Side-chain swaps in a nanobody against a Nymphalinae HIT domain-containing protein

The surface this nanobody covers on its target, a HIT domain-containing protein from Nymphalinae butterflies, is a largely hydrophobic patch of strands bordered by loops rich in charged residues. The structures and binding effects described here, however plausible, are computed rather than measured.

The target sequence is: MSEGRLGKKLSNIFVHKPAFIYEDDKCMVFEEEFNPQAPIHFLVVPKRMKLNLLAASGDDKILLGHLIQVARRIAEDKGLEKDGFHVMVDEDFKTSRLKCLHVFGRALQHMIWPVGPGSRL

The starting nanobody is: DVQLVESGGGLVQPGGSLRLSCAASESISSLKYMAWYRQGPGEQRELVAVISKDGSAFYADSVKGRFTISRDNAKNMVYLLMSNLRPEDTAVYYCNRLVRDPWGQGTQVTVSS

Folding the sequences together gives this model.
């Protein structure tokens, strides 16, 4: 389960105080502690800035899917499986390449959402 | 707006060493992360090393054991000590606030026999 191509389980590293809370061969995850924009705010940072979302290849789409899966797993580890979370795409303006995904937890407490099937996040 | 200026690149033989420097225009002492990236010929920019505010560091597998990132918050400097350099380390090296604008111009490192 935690051993797929997302790398190995790093739960002990998640509780230690190093530079990151998660790492695999494609990305790293860092907490945003300088200027957090939500009660839970972390960054999923690809090791290579290769994703151009306007011209994504099949491999690029697989990489993006992987980054979202990592975001979902870390969100679950932070207790957000029932609360939901936002993912914001942060791109380099000059190249349109993905810099990172911002993941925000519990930010929805400050928003009014329509109720019903379309309110899933 | 923090401006970043990289220096210390050059031409070296395989097995050689270089120390890259990154000067920041403003205090970096409050910044949780500083990083070095590199971009080889025809390649995409990739993460090389990250150093946190408290000195903890991460290294890409390709440079682990050969490169050392450090920071001097009092001087607003970040360093990358590169040893046992290989031809595949040839790239323009950039320091950055961990994927945040702006980027500096970078410094060229060329490892050639």
């Amino acid at each position: 389960m935690s051993e797929g191509r997302l790398g190995k389980k790093l739960s002990n590293i998640f509780v230690h105080k190093p530079a990151f809370i998660y790492e695999d061969d494609k990305c790293m995850v860092f907490e945003e502690e300088f200027n957090p924009q939500a009660p839970i705010h972390f960054l999923v940072v690809p090791k290579r800035m290769k994703l151009n979302l306007l011209a994504a290849s099949g491999d690029d789409k697989i990489l993006l899917g992987h980054l979202i899966q990592v975001a979902r797993r870390i969100a679950e580890d932070k207790g957000l499986e029932k609360d939901g979370f936002h993912v914001m795409v942060d791109e380099d303006f000059k190249t349109s390449r993905l810099k990172c995904l911002h993941v925000f937890g519990r930010a929805l407490q400050h928003m009014i959402w329509p109720v019903g099937p379309g309110s899933r996040l | 707006d923090v401006q970043l200026v990289e220096s210390g690149g050059g031409l070296v033989q395989p097995g050689g060493s270089l120390r890259l420097s990154c000067a920041a225009s403003e205090s970096i002492s409050s910044l949780k992360y500083m990083a070095w990236y590199r971009q080889g010929p025809g390649e995409q920019r990739e993460l090389v090393a990250v150093i946190s505010k408290d000195g903890s560091a991460f290294y890409a597998d390709s440079v682990k054991g050969r490169f050392t990132i450090s920071r001097d918050n009092a001087k607003n400097m970040v360093y990358l000590l590169m040893s046992n350099l290989r031809p595949e380390d040839t790239a323009v090296y950039y320091c950055n606030r961990l994927v945040r604008d702006p980027w500096g111009q970078g410094t060229q490192v060329t490892v050639s026999s």

Numbering runs sequentially along each chain, not by an antibody convention. At the start, binder Tyr33, Val50 and Leu98, one from each binding loop (CDR1, CDR2 and CDR3), gather around the target's strand residue Phe30. Binder Phe58 lies against target Phe20, Glu23 and Met28, while framework residues 44 to 47 run alongside the target loop from Lys47 to Lys50. Every swap is made in the binder, on the best design so far, and judged against that design.

Trial 1 swaps tyrosine 33 to isoleucine in CDR1 and valine 99 to tyrosine in CDR3. Computed binding goes down sharply. Tyr33 had touched target Phe30 and hydrogen-bonded to the backbone of target Ala19, while Val99 had nestled against target Val45, Lys99 and Cys100. The variant cannot be placed reliably, so crowding at 99 and an unsuitable side chain at 33 are only possible explanations.

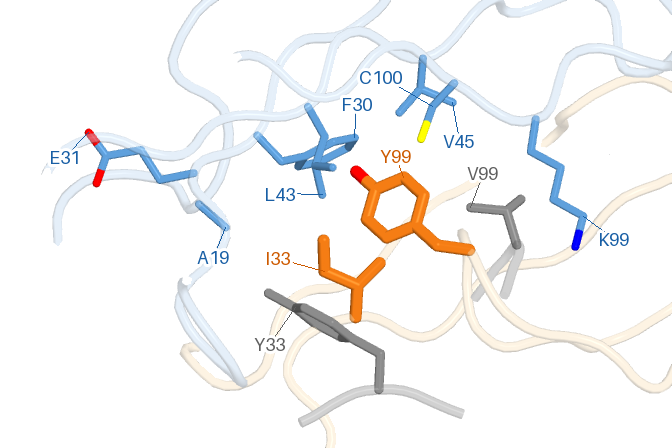
Tyrosine 33 to isoleucine and valine 99 to tyrosine, with old side chains gray, new ones orange, and target residues including Ala19, Phe30 and Val45 blue. In every panel, a dashed line is a polar contact in that particular model; only those that persist from model to model count as bonds in the text.

Trial 2 changes aspartate 54 to serine and phenylalanine 58 to asparagine, both in CDR2. Predicted binding is weaker, and the binder's placement is uncertain. Asp54 had no lasting contact, so the likelier cause is losing the ring that covers target Phe20, Glu23 and Met28.

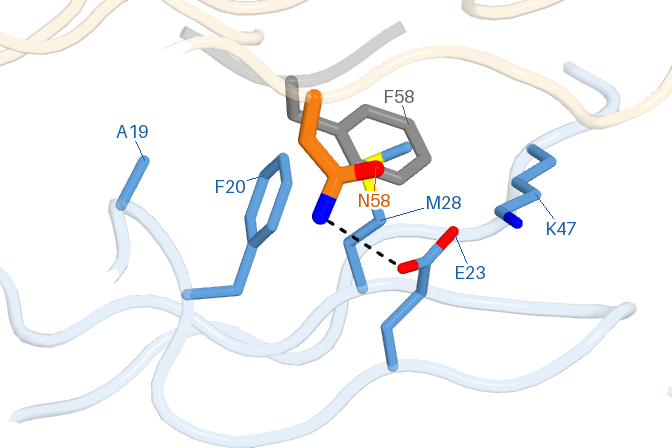
Phenylalanine 58 to asparagine, beside target Phe20, Glu23 and Met28.

Trial 3 pairs serine 30 to glutamate in CDR1 with leucine 98 to arginine in CDR3. The calculation strongly disfavors it and yields no dependable complex. Ser30 had only grazed target Phe34, whereas Leu98 had rested on target Phe30, a nonpolar site where burying a charge is probably costly.

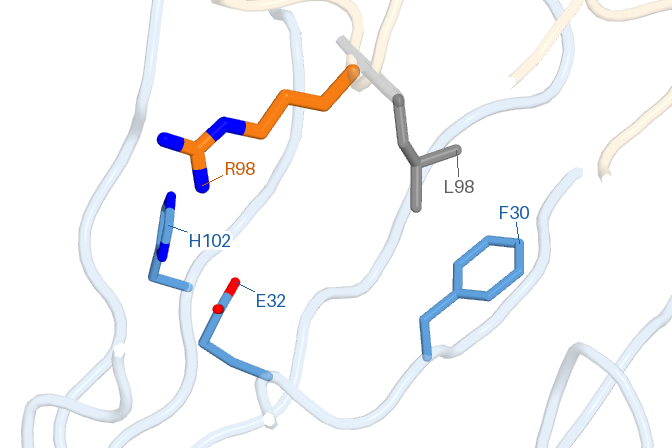
Leucine 98 to arginine, overlaid on the earlier pose, with target Phe30, Glu32 and His102.

Trial 4 swaps tyrosine 33 to histidine and leucine 98 to tyrosine, for a large predicted loss. Both original side chains meet target Phe30, so changing them together may spoil the fit around that ring. There is no trustworthy structure to check this against.

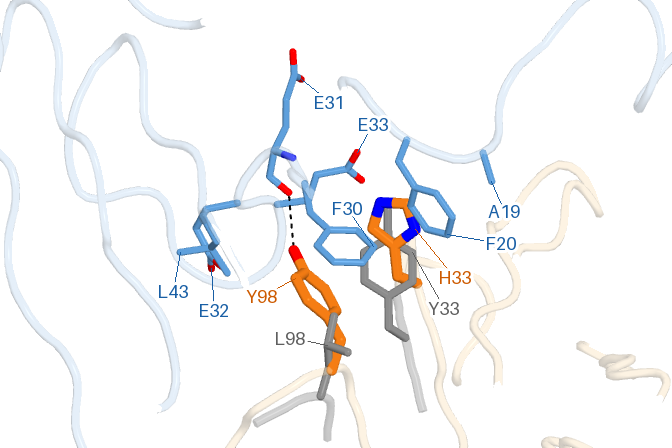
Tyrosine 33 to histidine and leucine 98 to tyrosine, around target Ala19, Phe30 and Glu32.

Trial 5 changes aspartate 54 to glutamate and phenylalanine 58 to tyrosine. Predicted binding is stronger. Tyr58 keeps the ring's contacts with target Phe20, Glu23 and Met28 and adds a hydrogen bond to target Lys47, while Glu54 just brushes target His16. The new hydroxyl is a plausible contributor, although the trial cannot separate the swaps. Both are carried forward.

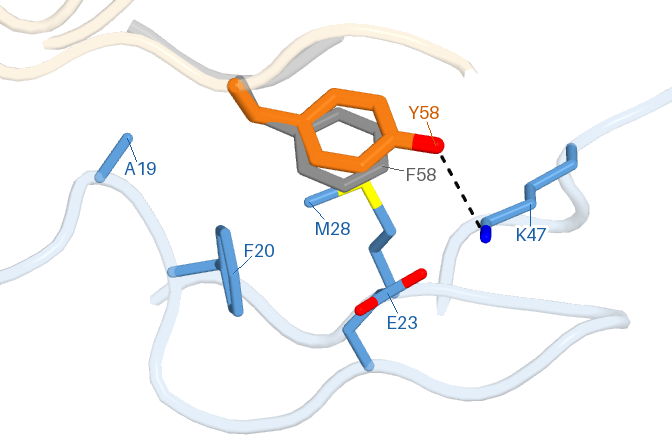
Phenylalanine 58 to tyrosine, among target Phe20, Glu23, Met28 and Lys47.

Trial 6 swaps serine 30 to glutamine and leucine 98 to phenylalanine, and is expected to reduce affinity. In the best design so far, Ser30 lies on target Phe34 and Leu98 on target Phe30; the variant finds no convincing position. Phenylalanine is hydrophobic too, which suggests that shape also matters at 98.

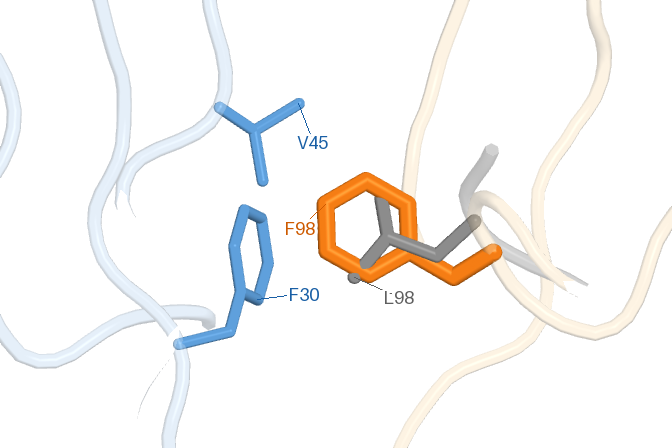
Leucine 98 to phenylalanine, near target Phe30 and Val45.

Trial 7 changes alanine 57 to glutamate in CDR2. Computed binding stays about level. Alanine's faint contact with target Ala19 disappears and glutamate finds no regular partner, so this position seems to contribute little. Ala57 stays.

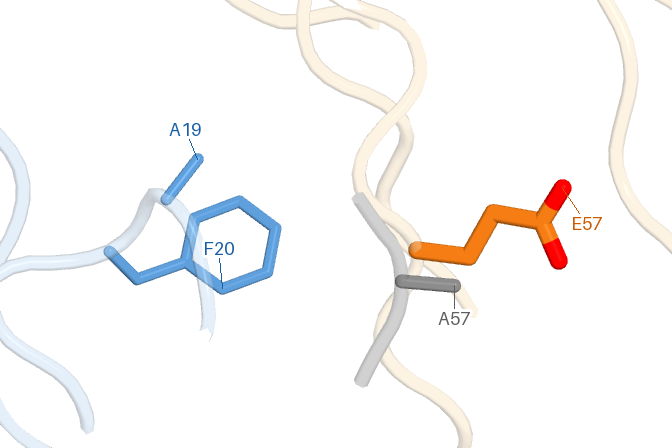
Alanine 57 to glutamate, near target Ala19 and Phe20.

Trial 8 swaps serine 30 to lysine and leucine 31 to lysine, with no clear predicted change. The contact with target Phe34 passes from binder position 30 to 31. Elsewhere, binder Tyr58 settles against target Lys47, and binder Val99 gains a backbone hydrogen bond to target Lys99. Binder Asp101 loses its salt bridge to that same Lys99 but also escapes the like charge of target Asp92. These shifts may cancel, and neither swap is kept.

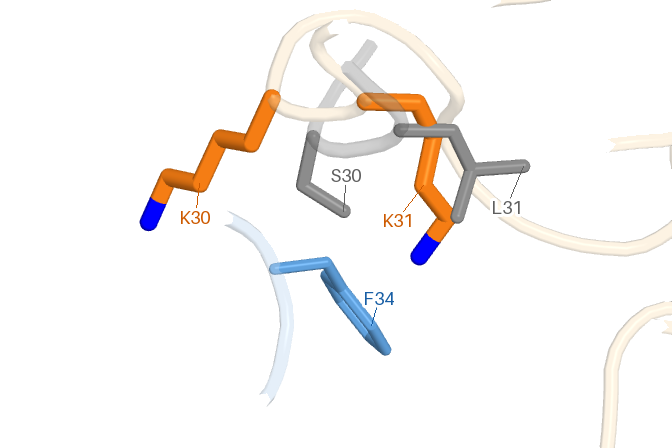
Serine 30 to lysine and leucine 31 to lysine, beside target Phe34.

Trial 9 changes leucine 31 to valine and tyrosine 58 to alanine. Computed binding goes down. Neither residue at 31 holds a steady contact, but Ala58 gives up the ring's packing and hydrogen bond and scarcely reaches target Met28 and Phe30. The binder shifts: its Ser30 leaves target Phe34, its Lys32 loses a salt bridge to target Glu33, and its Tyr33 loses the bond to target Ala19. A ring at 58 may therefore help position CDR1 as well.

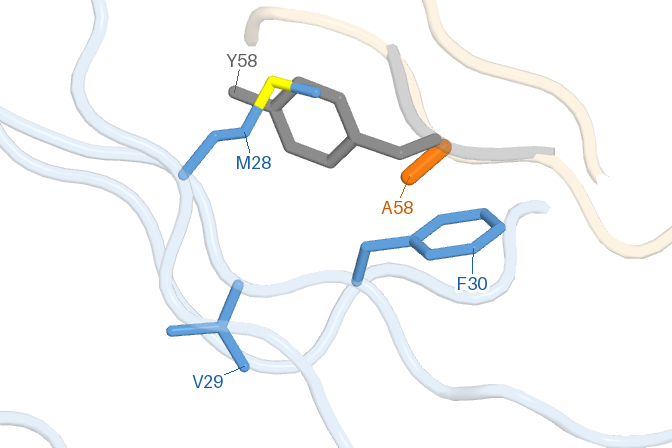
Tyrosine 58 to alanine, with the old binder overlaid on the new pose, near target Met28 and Phe30.

Trial 10 combines tyrosine 58 to glutamine with leucine 98 to glutamate. Predicted binding is much weaker, and no reliable arrangement emerges. The swaps remove the ring beside target Phe20 and Met28 and put a charge where leucine met target Phe30, probably undermining both hydrophobic contacts.

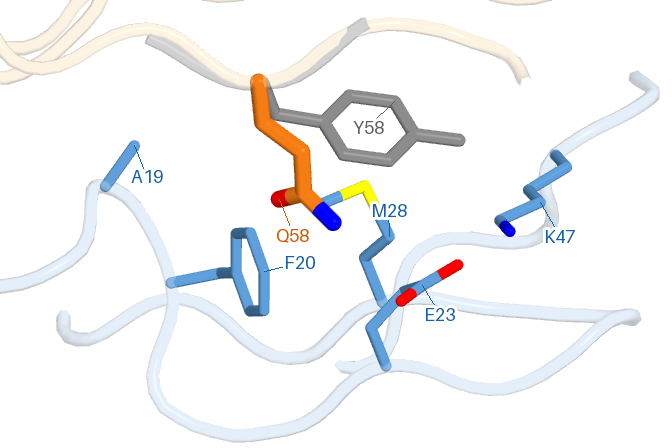
Tyrosine 58 to glutamine, overlaid on the earlier pose, with target Phe20, Glu23, Met28 and Lys47.

Trial 11 swaps serine 30 to leucine and, in CDR2, serine 56 to glycine. The calculation is essentially indifferent. Leu30 still meets target Phe34. Gly56 loses serine's hydrogen bond to the backbone of target Lys17 and only skims that loop, suggesting that the bond is dispensable or its loss is offset. Neither swap is retained.

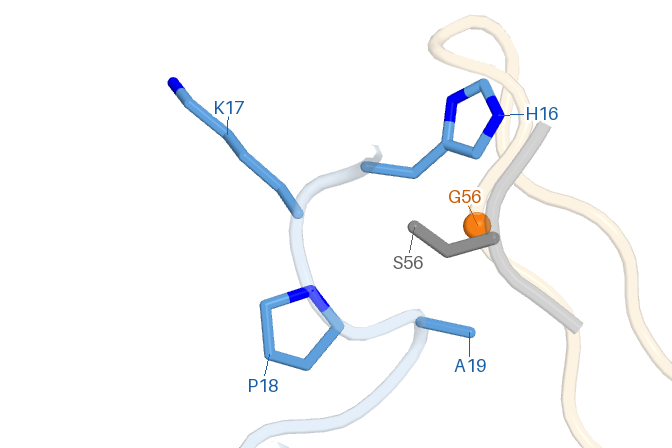
Serine 56 to glycine, along the target stretch from His16 to Ala19.

Trial 12 changes serine 30 to asparagine and glutamate 54 to aspartate, leaving expected affinity about the same. Asn30 maintains contact with target Phe34, and Asp54 grazes target Lys17 instead of His16. Since restoring aspartate costs nothing evident, Tyr58 looks the likelier source of the predicted gain in trial 5. The best design so far stands.

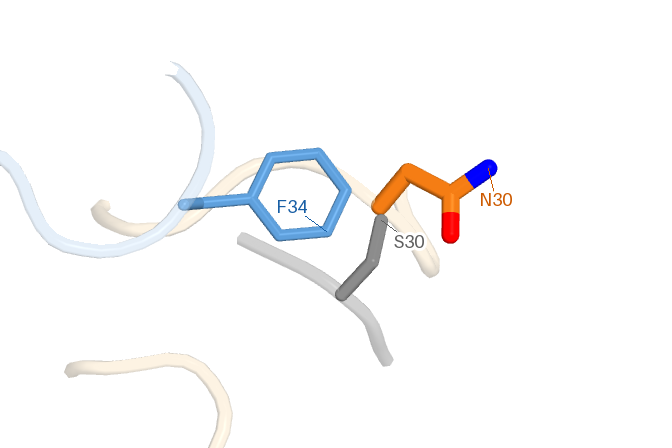
Serine 30 to asparagine, beside target Phe34.

Trial 13 swaps alanine 57 to valine, and computed binding hardly moves. Like alanine, valine makes only glancing contact with target Ala19. Binder Ser30 slips off target Phe34 and binder Val99 off target Lys99, at no apparent cost. Ala57 again stays.

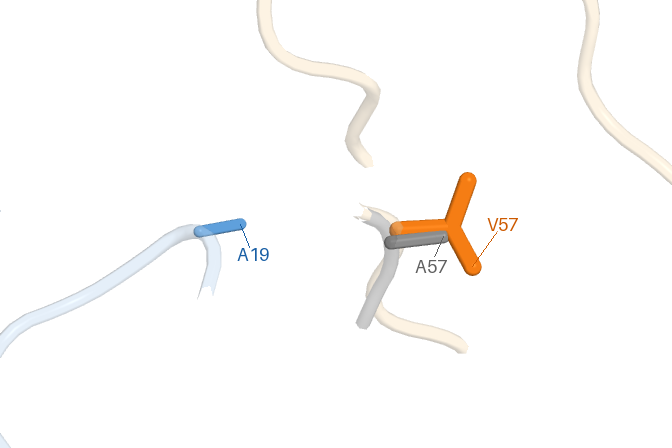
Alanine 57 to valine, near target Ala19.

Trial 14 changes serine 30 to arginine and tyrosine 58 to tryptophan. The result is a predicted gain. Arg30 lies on target Phe34, as serine did. Trp58 spreads across target Phe20, Glu23, Met28 and Lys47, and hydrogen-bonds to Glu23 in place of Lys47. A broader ring with an NH donor plausibly suits this hydrophobic patch with its acidic edge, though arginine may contribute too. Both swaps are kept.

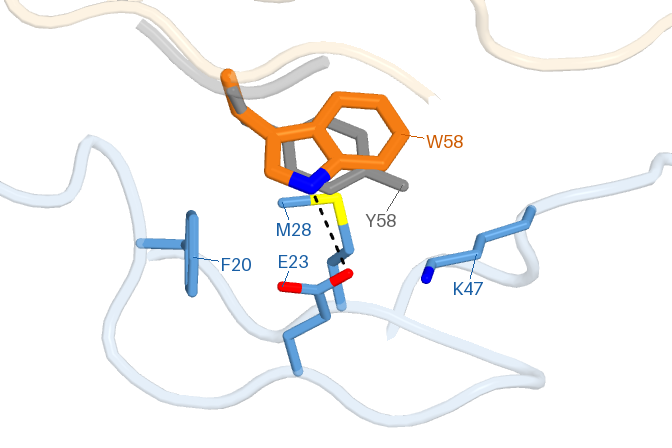
Tyrosine 58 to tryptophan, among target Phe20, Glu23, Met28 and Lys47.

Trial 15 swaps leucine 98 to tryptophan and arginine 100 to threonine in CDR3. This is expected to reduce affinity greatly, and the modelled complex becomes unreliable. Tryptophan may be too bulky for leucine's place on target Phe30, and threonine cannot replace arginine's salt bridge to target Glu32.

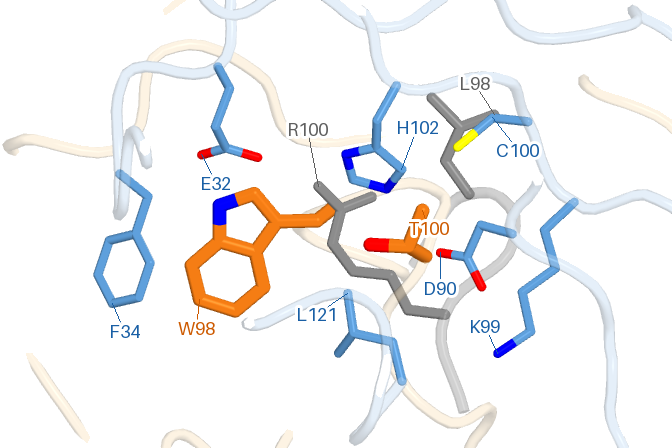
Leucine 98 to tryptophan and arginine 100 to threonine, near target Glu32, Phe34 and His102.

Trial 16 changes tyrosine 33 to glutamine. Computed binding goes up. Tyrosine had leaned on target Ala19 and Phe30 and bonded to the Ala19 backbone; glutamine instead hydrogen-bonds to the backbone of target Glu31. Binder Lys32 now reaches target Phe34, and binder Ser52 meets target Ala19. The slimmer, flexible amide may let its neighbors settle while finding a partner of its own. This swap is kept.

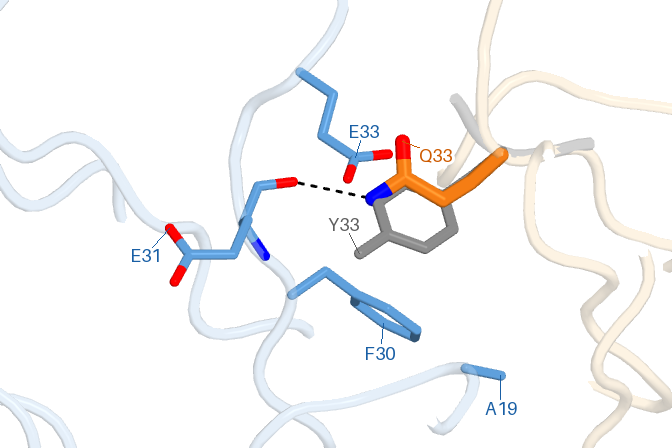
Tyrosine 33 to glutamine, near target Ala19, Phe30 and Glu31.

The overall best design carries serine 30 to arginine, tyrosine 33 to glutamine, aspartate 54 to glutamate and phenylalanine 58 to tryptophan. Its predicted binding is much stronger than that of the starting nanobody, and its interface is modelled with moderate confidence.

Its sequence is: DVQLVESGGGLVQPGGSLRLSCAASESISRLKQMAWYRQGPGEQRELVAVISKEGSAWYADSVKGRFTISRDNAKNMVYLLMSNLRPEDTAVYYCNRLVRDPWGQGTQVTVSS

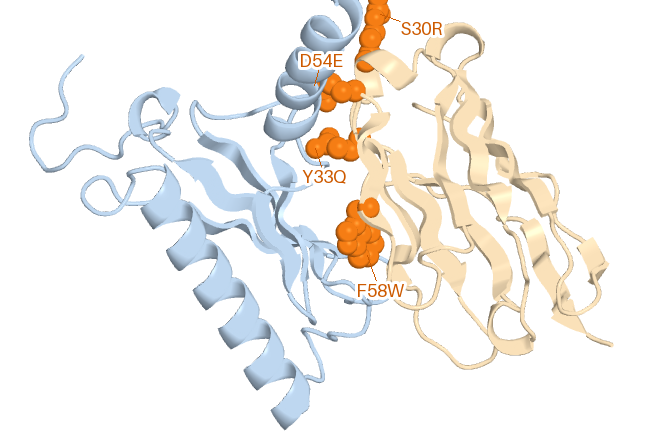
The final complex, with the target pale blue, the binder pale orange and the changed side chains as orange spheres.

Against this target, the predictions favor a large aromatic residue that can hydrogen-bond at binder position 58, covering target Phe20, Glu23, Met28 and Lys47. At 33 they prefer glutamine to tyrosine, with the amide reaching the target's Glu31 backbone. They also favor keeping binder Leu98 on target Phe30, Val99 against target Val45, and Arg100 paired with target Glu32, although none of these is changed alone. The framework's backbone hydrogen bonds to target Lys47 and Met49 appear in both the starting and final designs but go untested.

Binder positions 30, 31, 54, 56 and 57 appear more forgiving, and Arg30 is not even among the final contacts. The designs that the calculation disfavors are those with a small or nonaromatic polar residue at 58, a charged or aromatic residue at 98, or tyrosine at 99 together with isoleucine at 33.